A phenylalanine set among acidic residues on a helix marks this site on the target, a carrier domain-containing protein, shown here as what may be a single domain.

Target sequence: MDARFTELLTPFLKFLGEQEITPDTSLRELGLDSMQAIELLFAIEDAFGVTLPDDDMNDDTFATAGSLWTVVRAALDARYAADEAQVTAA

The binder is an antibody Fv, starting from: VH: QVQLVQSGAEVKKPGASVKVSCKASGYTFTVHAIHWVRQAPGQGLEWMGRILPFDGYTKYAPRLQDRVTMTRDTSTSTVYMELSSLRSEDTAVYYCARYGVTKFGLDYWGQGTTVTVSS VL: DVVMTQSPLSLPVTLGQPASISCKSSQSLLVIFGRNRLNWFQQRPGQSPRRLIYEATNRASGVPDRFSGSGSGTDFTLKISRVEAEDVGVYYCMQIAQYPYTFGQGTRLEIK

Here is the predicted structure of the unmutated complex.
């Protein structure tokens, strides 16, 4: 799980303390409520230059750091594929 | 202490290029986008574009996209803005600014770099 | 492009009196749950811009409580409850709702 992603998560997890973020880390138990989840969504989109699919914006996606990272990584892969297509078409 | 330190003033002739640096410190470089904003003498602020230091992904203002290039060096925590085919109307102070992750928008600004384009 | 229109462009104010600056966007800046993608900045003479307000209404860290932001959607206001000498400068609104990001023209505040 990318360290840049875990550093982005840290300010949204009020109860994190000195715990290490792992793929199994529960986001809600560490203080991510529905309002904070929306702020985190915007932060992810701005920081990684991605748009997260509406279908993935659900309780399962925001359950753990790992489940959220899986959706973010898929969006990054889609952005990279689009960037390569643009370079090839030029 | 978040700090953005820019390179020094430049004097250029029309048709030349300029490359301004912005060195970041006091925070995780790869987490925050860096935006560039310029201000011609006595004028307002104009957004030029931004770079994601994470992977170098850029967005440019359409009016400048043919002439502006932004790059970054993660090993030195530095971003660069290069403007080519300079004209007298490119005379301005050029600012880099950090984009906040929880308080969205430009939260910390560099000191500015004066670029003067004269024949 | 989203056009940001400020008024007035020049604002002479007597020390200790209130000041009010309007910013209007050509498109709504409202996102989910009443959040607006709008910042306010102050630029003192010879200095870099400094953020005063984020999300239209929230004061940035270290900003005096005499500064307040209000509004939503397309109409926004920055208020200074009691103008001080150090408030001289140019004030800008900025939308961060869609690329390209755009600023208002600026409002020059002066003490008279």
């Amino acid at each position: 799980m990318d360290a840049r992603f875990t550093e982005l998560l840290t300010p949204f997890l009020k109860f994190l303390g000195e715990q290490e973020i792992t793929p199994d880390t529960s986001l809600r138990e560490l203080g991510l409520d529905s309002m904070q989840a929306i702020e985190l969504l915007f932060a992810i989109e701005d920081a990684f230059g991605v748009t997260l699919p509406d279908d993935d914006m659900n309780d399962d996606t925001f359950a753990t750091a790992g489940s959220l990272w899986t959706v973010v990584r898929a969006a990054l892969d889609a952005r990279y594929a689009a960037d390569e297509a643009q370079v090839t078409a030029a | 202490q978040v700090q953005l330190v820019q390179s020094g003033a430049e004097v250029k002739k029309p048709g030349a290029s300029v490359k301004v640096s912005c060195k970041a410190s006091g925070y995780t470089f790869t987490v925050h986008a860096i935006h560039w904003v310029r201000q011609a003498p006595g004028q307002g602020l104009e957004w030029m574009g931004r770079i994601l230091p994470f992977d170098g992904y850029t967005k440019y203002a359409p009016r400048l996209q043919d002439r502006v290039t932004m790059t970054r060096d993660t090993s030195t925590s530095t971003v660069y803005m290069e403007l080519s085919s300079l004209r007298s109307e490119d005379t301005a102070v050029y600012y880099c600014a950090r984009y906040g992750v929880t308080k969205f928008g430009l939260d910390y600004w560099g000191q500015g770099t004066t670029v003067t384009v004269s024949s | 492009d989203v056009v940001m229109t400020q008024s007035p462009l020049s604002l002479p104010v007597t020390l200790g009196q209130p000041a009010s600056i309007s910013c209007k966007s050509s498109q709504s800046l409202l996102v989910i749950f009443g959040r607006n993608r709008l910042n306010w900045f102050q630029q003192r003479p010879g200095q870099s811009p400094r953020r005063l307000i984020y999300e239209a209404t929230n004061r940035a860290s270290g900003v005096p409580d005499r500064f307040s932001g209000s509004g939503s959607g397309t109409d926004f206001t920055l208020k200074i409850s009691r103008v001080e000498a150090e408030d001289v400068g140019v004030y800008y609104c900025m939308q961060i709702a869609q690329y390209p990001y755009t600023f208002g023209q600026g409002t020059r505040l002066e003490i008279k």

Residues are numbered sequentially along each chain, not by an antibody scheme. Every structure and binding outcome here is a prediction, with no experimental measurement behind it. Each mutant is built on and compared with the best design so far, called the reference.

Problem. Heavy-chain Phe54, in CDR-H2, lies against the target's Arg4, Phe48 and Leu76, and its backbone hydrogen-bonds to that arginine. What does leucine in its place do?

Solution. Predicted affinity falls sharply, and the model cannot place the antibody reliably. Leucine is also hydrophobic, but probably cannot cover this patch as a broad ring does.

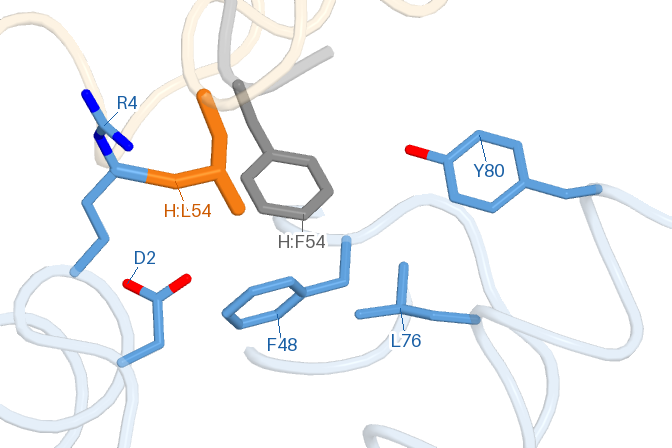
Leucine (orange) in place of heavy-chain Phe54 (gray), with the target's Arg4, Phe48 and Leu76 (blue). Dashes in these pictures mark polar contacts in a single prediction; the discussion ignores those that don't recur across predictions.

Problem. In the same loop, heavy-chain Tyr57 rests on the target's Gly49 and Arg79. How does isoleucine fare there?

Solution. This mutant is far less likely to bind, by the model, and has no dependable bound structure. A branched side chain may fit poorly where a flat ring lies over glycine and arginine.

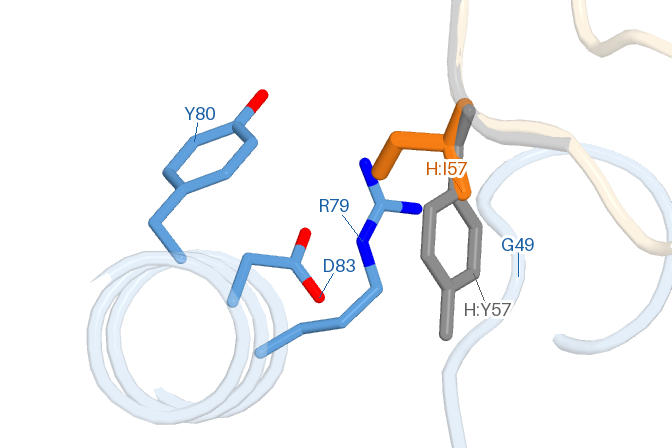
Isoleucine in place of heavy-chain Tyr57, overlaid on the reference pose near the target's Gly49 and Arg79.

Problem. Heavy-chain Leu52, also in CDR-H2, touches the target's Ala47 and Phe48. What if aspartate takes its place?

Solution. Predicted affinity decreases greatly, leaving the binding geometry uncertain. The likely cost is stripping water from a charge to set it against nonpolar residues.

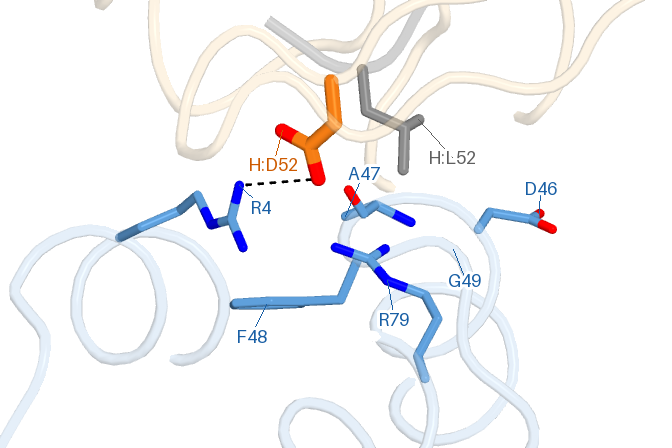
Aspartate in place of heavy-chain Leu52, near the target's Ala47 and Phe48.

Problem. One mutant has heavy-chain lysine in place of Arg50, tyrosine in place of Phe54 and leucine in place of Phe104. In CDR-H2, Arg50 grazes the target's Gly49 and Phe54 meets its Arg4, Phe48 and Leu76; in CDR-H3, Phe104 covers the target's Glu39, Phe42 and Ala43. What follows?

Solution. Predicted affinity falls steeply, and no convincing complex emerges. Each mutation looks conservative, and their shares of the loss cannot be separated.

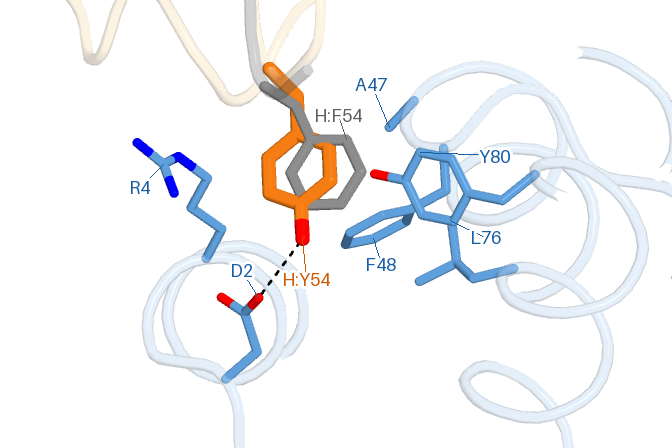
Tyrosine in place of heavy-chain Phe54, near the target's Arg4, Phe48 and Leu76.

Problem. Heavy-chain Thr28, in CDR-H1, leans on the target's Glu7. What does methionine do here?

Solution. Predicted affinity is essentially unchanged, so threonine stays. Methionine touches the same glutamate, and its extra length apparently adds nothing useful.

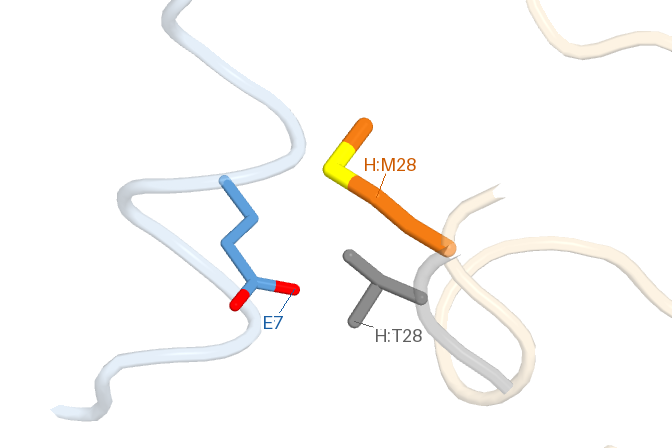
Methionine in place of heavy-chain Thr28, beside the target's Glu7.

Problem. What about methionine in place of heavy-chain Tyr57, the ring over the target's Gly49 and Arg79?

Solution. Binding is less likely, by the model, and the new contacts are uncertain. The loss is milder than with isoleucine, perhaps because a flexible, unbranched chain adapts better to the surface.

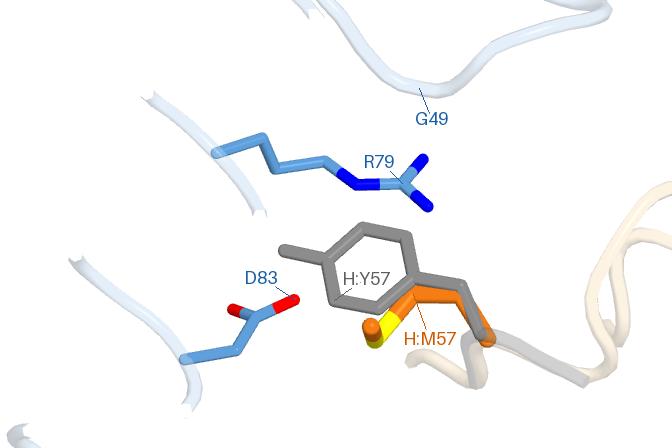
Methionine in place of heavy-chain Tyr57, near the target's Gly49 and Arg79.

Problem. How does glutamate fare in place of heavy-chain Tyr57, against the target's Gly49 and Arg79?

Solution. Predicted affinity decreases sharply, with no trustworthy placement. A nearby arginine does not guarantee a useful salt bridge: the ring's packing is gone, and the target's Asp83 may repel the acid.

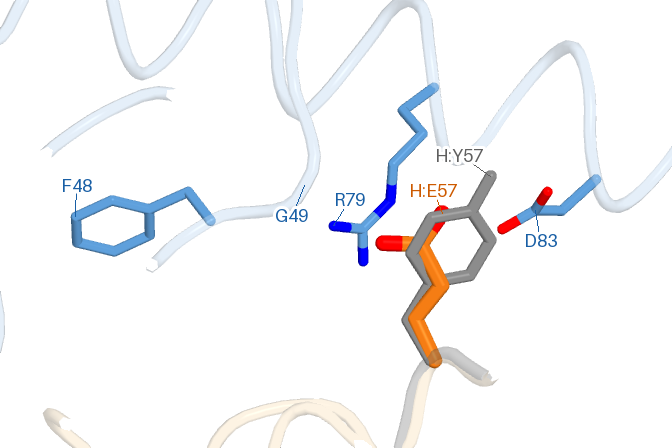
Glutamate in place of heavy-chain Tyr57, overlaid on the reference pose near the target's Arg79 and Asp83.

Problem. Consider heavy-chain leucine in place of Thr28, proline in place of Asp55 and histidine in place of Tyr57. Asp55, in CDR-H2, forms a salt bridge with the target's Arg79 and a hydrogen bond to its Tyr80. The threonine touches the target's Glu7, and the tyrosine its Gly49 and Arg79. What is the combined effect?

Solution. The mutant is much less likely to bind, by the model, and its orientation is unresolved. Losing the aspartate's polar links is one plausible cause, but no mutation is tested alone.

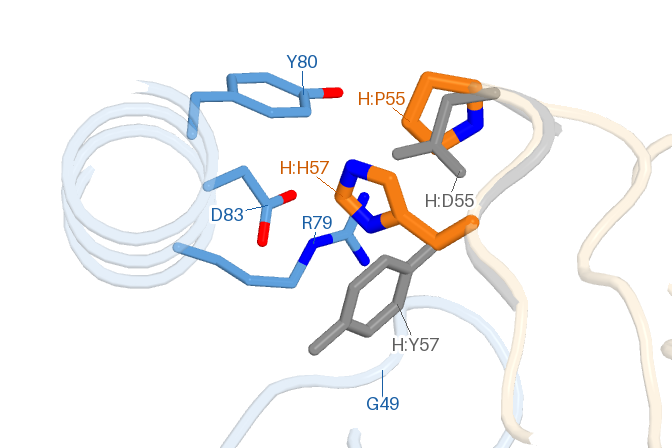
Histidine in place of heavy-chain Tyr57 and proline in place of Asp55, overlaid on the reference pose near the target's Arg79 and Tyr80.

Problem. Heavy-chain Tyr99, in CDR-H3, presses against the target's Asp46 and hydrogen-bonds to it. What happens with asparagine in its place?

Solution. Predicted affinity rises, and this mutant becomes the reference. Asparagine keeps the hydrogen bond with less bulk, which may relieve crowding. The gain comes although heavy-chain Leu52 leaves the target's Ala47 and light-chain Arg37 loses its salt bridge to the target's Asp46.

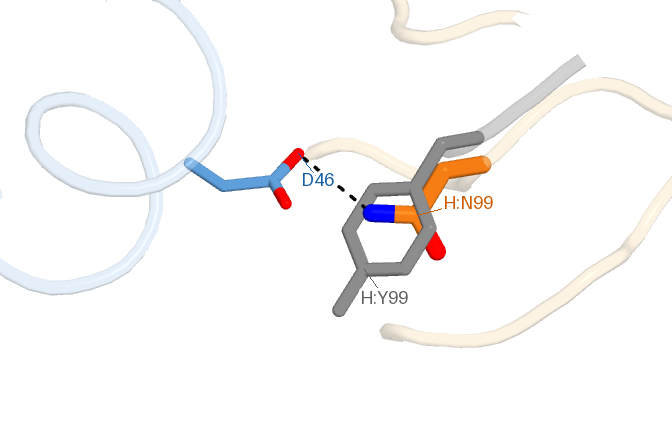
Asparagine in place of heavy-chain Tyr99, beside the target's Asp46.

Problem. Heavy-chain Tyr57 still lies on the target's Gly49 and Arg79. What does leucine do in its place?

Solution. There is a large fall in predicted affinity, and no reliable complex. Together with isoleucine and methionine, this suggests that hydrophobicity alone cannot replace the ring.

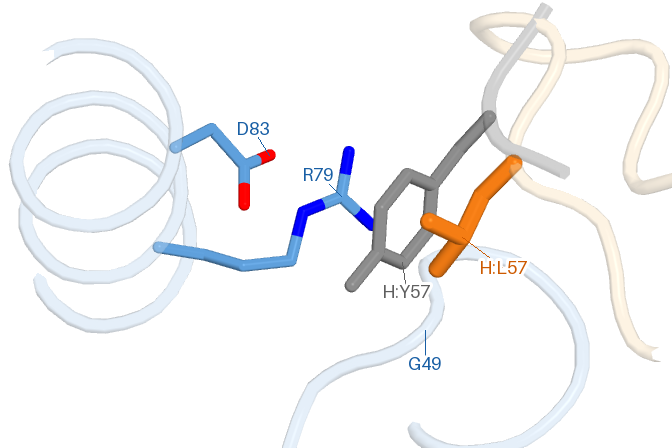
Leucine in place of heavy-chain Tyr57, near the target's Gly49 and Arg79.

Problem. Light-chain Ile32, in CDR-L1, contacts the target's Ile38 and Phe42. How does arginine fare there?

Solution. Predicted affinity increases greatly, and arginine is carried forward. It forms salt bridges with the target's Glu45 and Asp54, probably because it combines long reach with a broad, positively charged tip. Light-chain Phe33 also picks up the target's Leu41 and Phe42, and heavy-chain Thr30 hydrogen-bonds to the target's Glu7, though some packing is lost elsewhere.

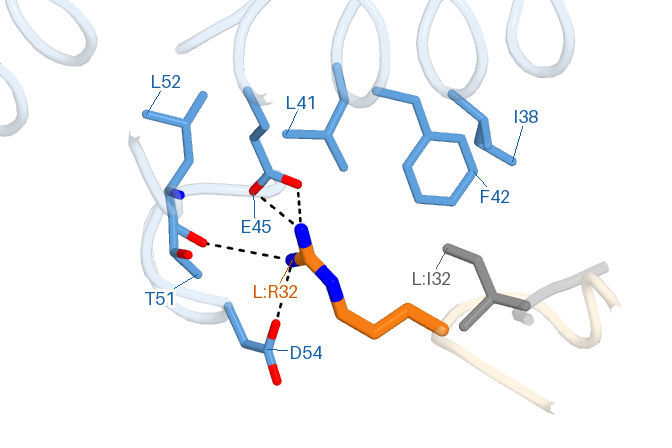
Arginine in place of light-chain Ile32, near the target's Phe42, Glu45 and Asp54.

Problem. Heavy-chain Asp55 pairs with the target's Arg79 and hydrogen-bonds to its Tyr80. What if lysine takes its place?

Solution. Binding becomes far less likely, by the model, and no bound arrangement is convincing. Reversing the charge presumably turns attraction to the arginine into repulsion.

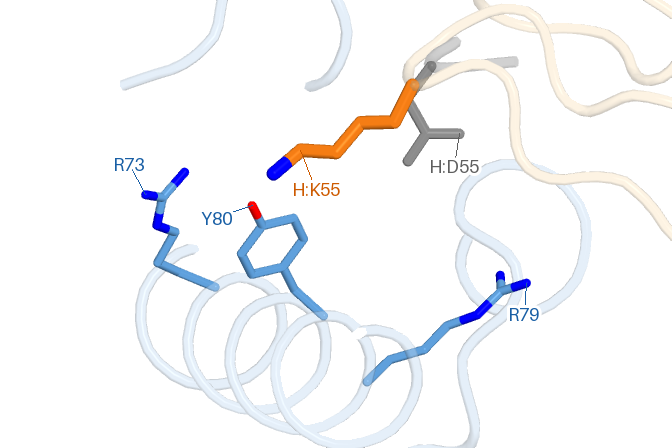
Lysine in place of heavy-chain Asp55, near the target's Arg79 and Tyr80.

Problem. Heavy-chain Asn99 hydrogen-bonds to the target's Asp46. What does glutamate do here?

Solution. Predicted affinity falls. Glutamate touches the aspartate but loses the hydrogen bond, and bringing two negative charges together is the likely penalty.

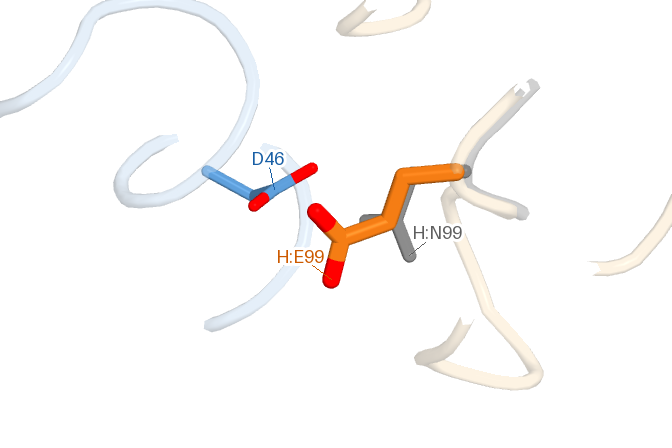
Glutamate in place of heavy-chain Asn99, beside the target's Asp46.

Problem. Light-chain Arg32 bridges the target's Glu45 and Asp54. What follows from tyrosine in its place?

Solution. Predicted affinity decreases steeply. Tyrosine settles against the target's Phe42, while light-chain Phe33 loses that residue and the target's Leu41. Packing gained elsewhere apparently cannot repay the missing salt bridges.

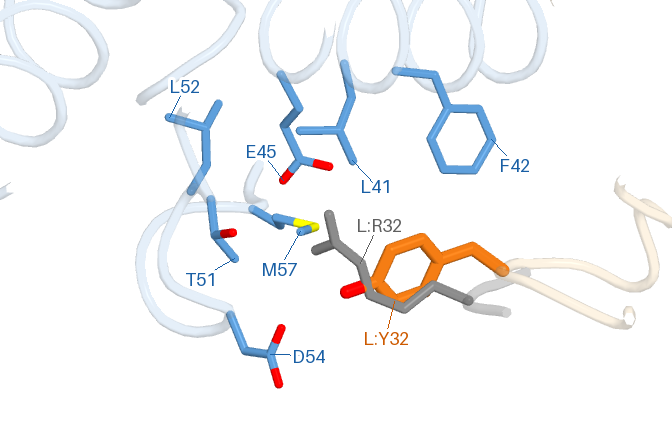
Tyrosine in place of light-chain Arg32, near the target's Phe42, Glu45 and Asp54.

Problem. A mutant combines tryptophan in place of heavy-chain Tyr57, lysine in place of light-chain Arg32 and threonine in place of light-chain Arg35. The tyrosine meets the target's Gly49 and Arg79, and Arg32 its Glu45 and Asp54. Arg35, also in CDR-L1, pairs with the target's Glu39 and touches its Phe42. How does this set fare?

Solution. It is less likely to bind, by the model. Tryptophan keeps the tyrosine's contacts and hydrogen-bonds to the target's Asp83, and lysine retains both salt bridges. Threonine only brushes the target's Phe42 and loses its Glu39, a possible cause that this combination cannot isolate.

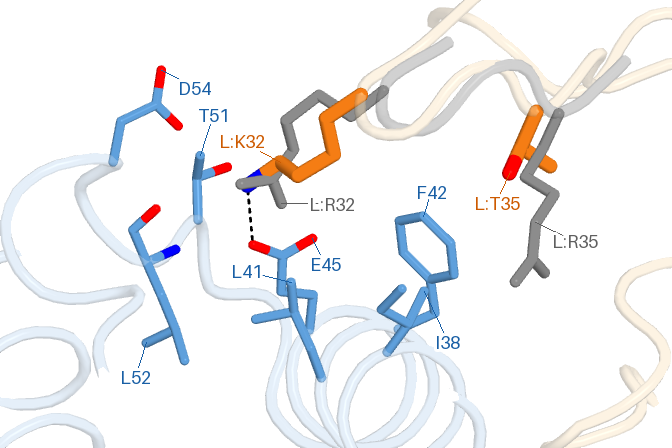
Lysine in place of light-chain Arg32 and threonine in place of Arg35, near the target's Phe42, Glu45 and Asp54.

Problem. What about serine in place of light-chain Arg32, the partner of the target's Glu45 and Asp54?

Solution. Predicted affinity decreases. Serine touches the target's Phe42 but pairs with neither acid, again suggesting that charge and reach matter. The contacts do not clearly explain why it costs less than tyrosine.

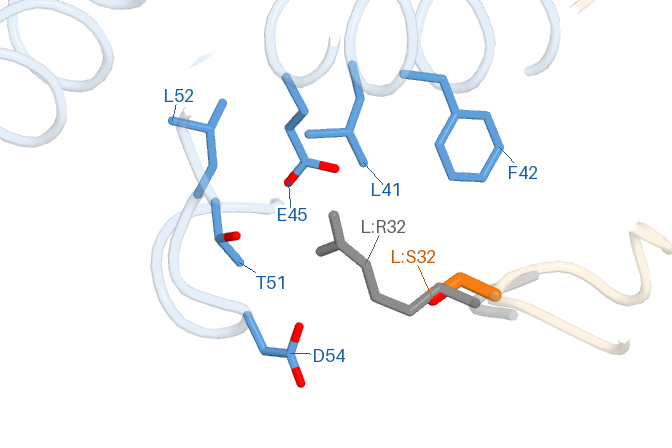
Serine in place of light-chain Arg32, near the target's Phe42, Glu45 and Asp54.

Problem. Heavy-chain Thr30, in CDR-H1, lies against the target's Arg4 and hydrogen-bonds to its Glu7. What does aspartate do there?

Solution. Predicted affinity holds about level, and the reference stands. Aspartate touches the arginine without forming a salt bridge, and the hydrogen bond disappears. Heavy-chain Val101 regains the target's Leu8, which may offset that loss.

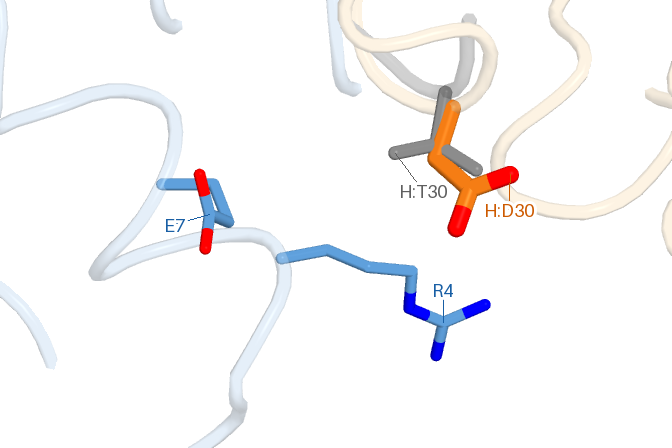
Aspartate in place of heavy-chain Thr30, near the target's Arg4 and Glu7.

Problem. Take leucine in place of heavy-chain Asn99, proline in place of heavy-chain Phe104 and tyrosine in place of light-chain Arg35. The asparagine hydrogen-bonds to the target's Asp46, the phenylalanine covers its Phe42, Ala43 and Asp46, and the arginine pairs with its Glu39 and touches its Phe42. What results?

Solution. Predicted affinity rises, and all three mutations are kept. Leucine rests against the target's Asp46, proline makes no lasting contact, and tyrosine spreads across the target's Ile38, Glu39 and Phe42. Heavy-chain Leu52 and Val101 also gain nonpolar contacts. Better packing may outweigh the lost polar links, though no single mutation can take the credit.

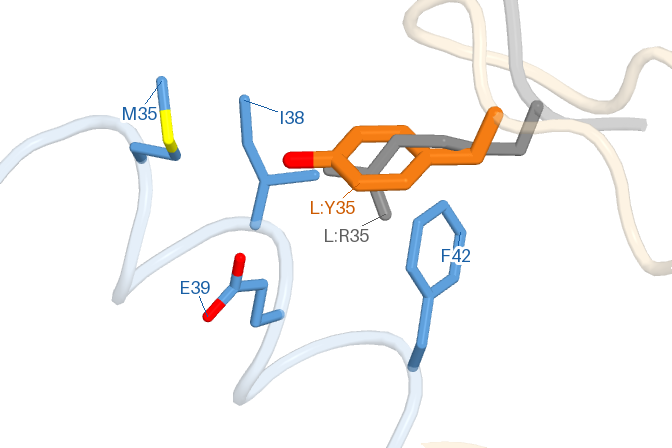
Tyrosine in place of light-chain Arg35, near the target's Ile38, Glu39 and Phe42.

That mutant is the best overall, with predicted affinity far above the start and a confidently modelled interface. It differs from the start by heavy-chain Leu99 and Pro104 and light-chain Arg32 and Tyr35.

Final sequence: VH: QVQLVQSGAEVKKPGASVKVSCKASGYTFTVHAIHWVRQAPGQGLEWMGRILPFDGYTKYAPRLQDRVTMTRDTSTSTVYMELSSLRSEDTAVYYCARLGVTKPGLDYWGQGTTVTVSS VL: DVVMTQSPLSLPVTLGQPASISCKSSQSLLVRFGYNRLNWFQQRPGQSPRRLIYEATNRASGVPDRFSGSGSGTDFTLKISRVEAEDVGVYYCMQIAQYPYTFGQGTRLEIK

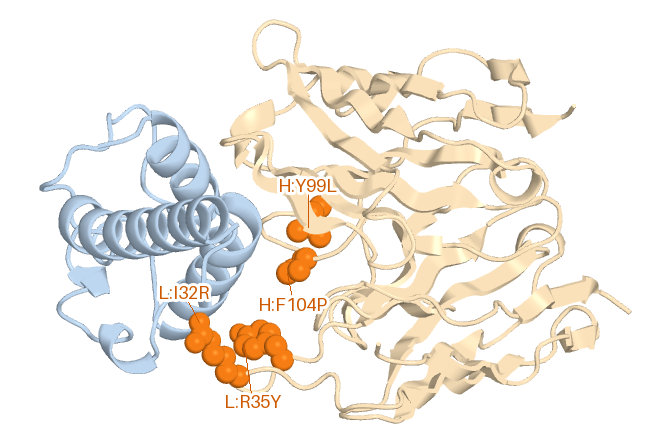
The final complex, with the target pale blue, the binder pale orange and the side chains that differ from the start as orange spheres.

The predictions favor a heavy-chain CDR-H2 with nonpolar Leu52 and aromatic Phe54 around the target's Phe48, acidic Asp55 facing its Arg79 and Tyr80, and a flat ring at position 57 over its Gly49 and Arg79. They argue against an acid at heavy-chain 52 or 57, a positive charge at 55, and aliphatic replacements for either ring.

In light-chain CDR-L1, they favor a long, positive side chain at 32, with arginine best supported, to reach the target's Glu45 and Asp54. The neutral residues tried there all lower predicted affinity. Beside it, light-chain Val31, Phe33 and Tyr35 cover the nonpolar surface around the target's Ile38 and Phe42.

At heavy-chain 99, opposite the target's Asp46, the model favors a medium-sized, uncharged residue over tyrosine or glutamate. Support for leucine there comes only in combination with heavy-chain Pro104 and light-chain Tyr35. Heavy-chain Val101 and Thr102 extend the packing to the target's Phe12, while heavy-chain positions 28 and 30 tolerate the single mutations tried without a predicted gain.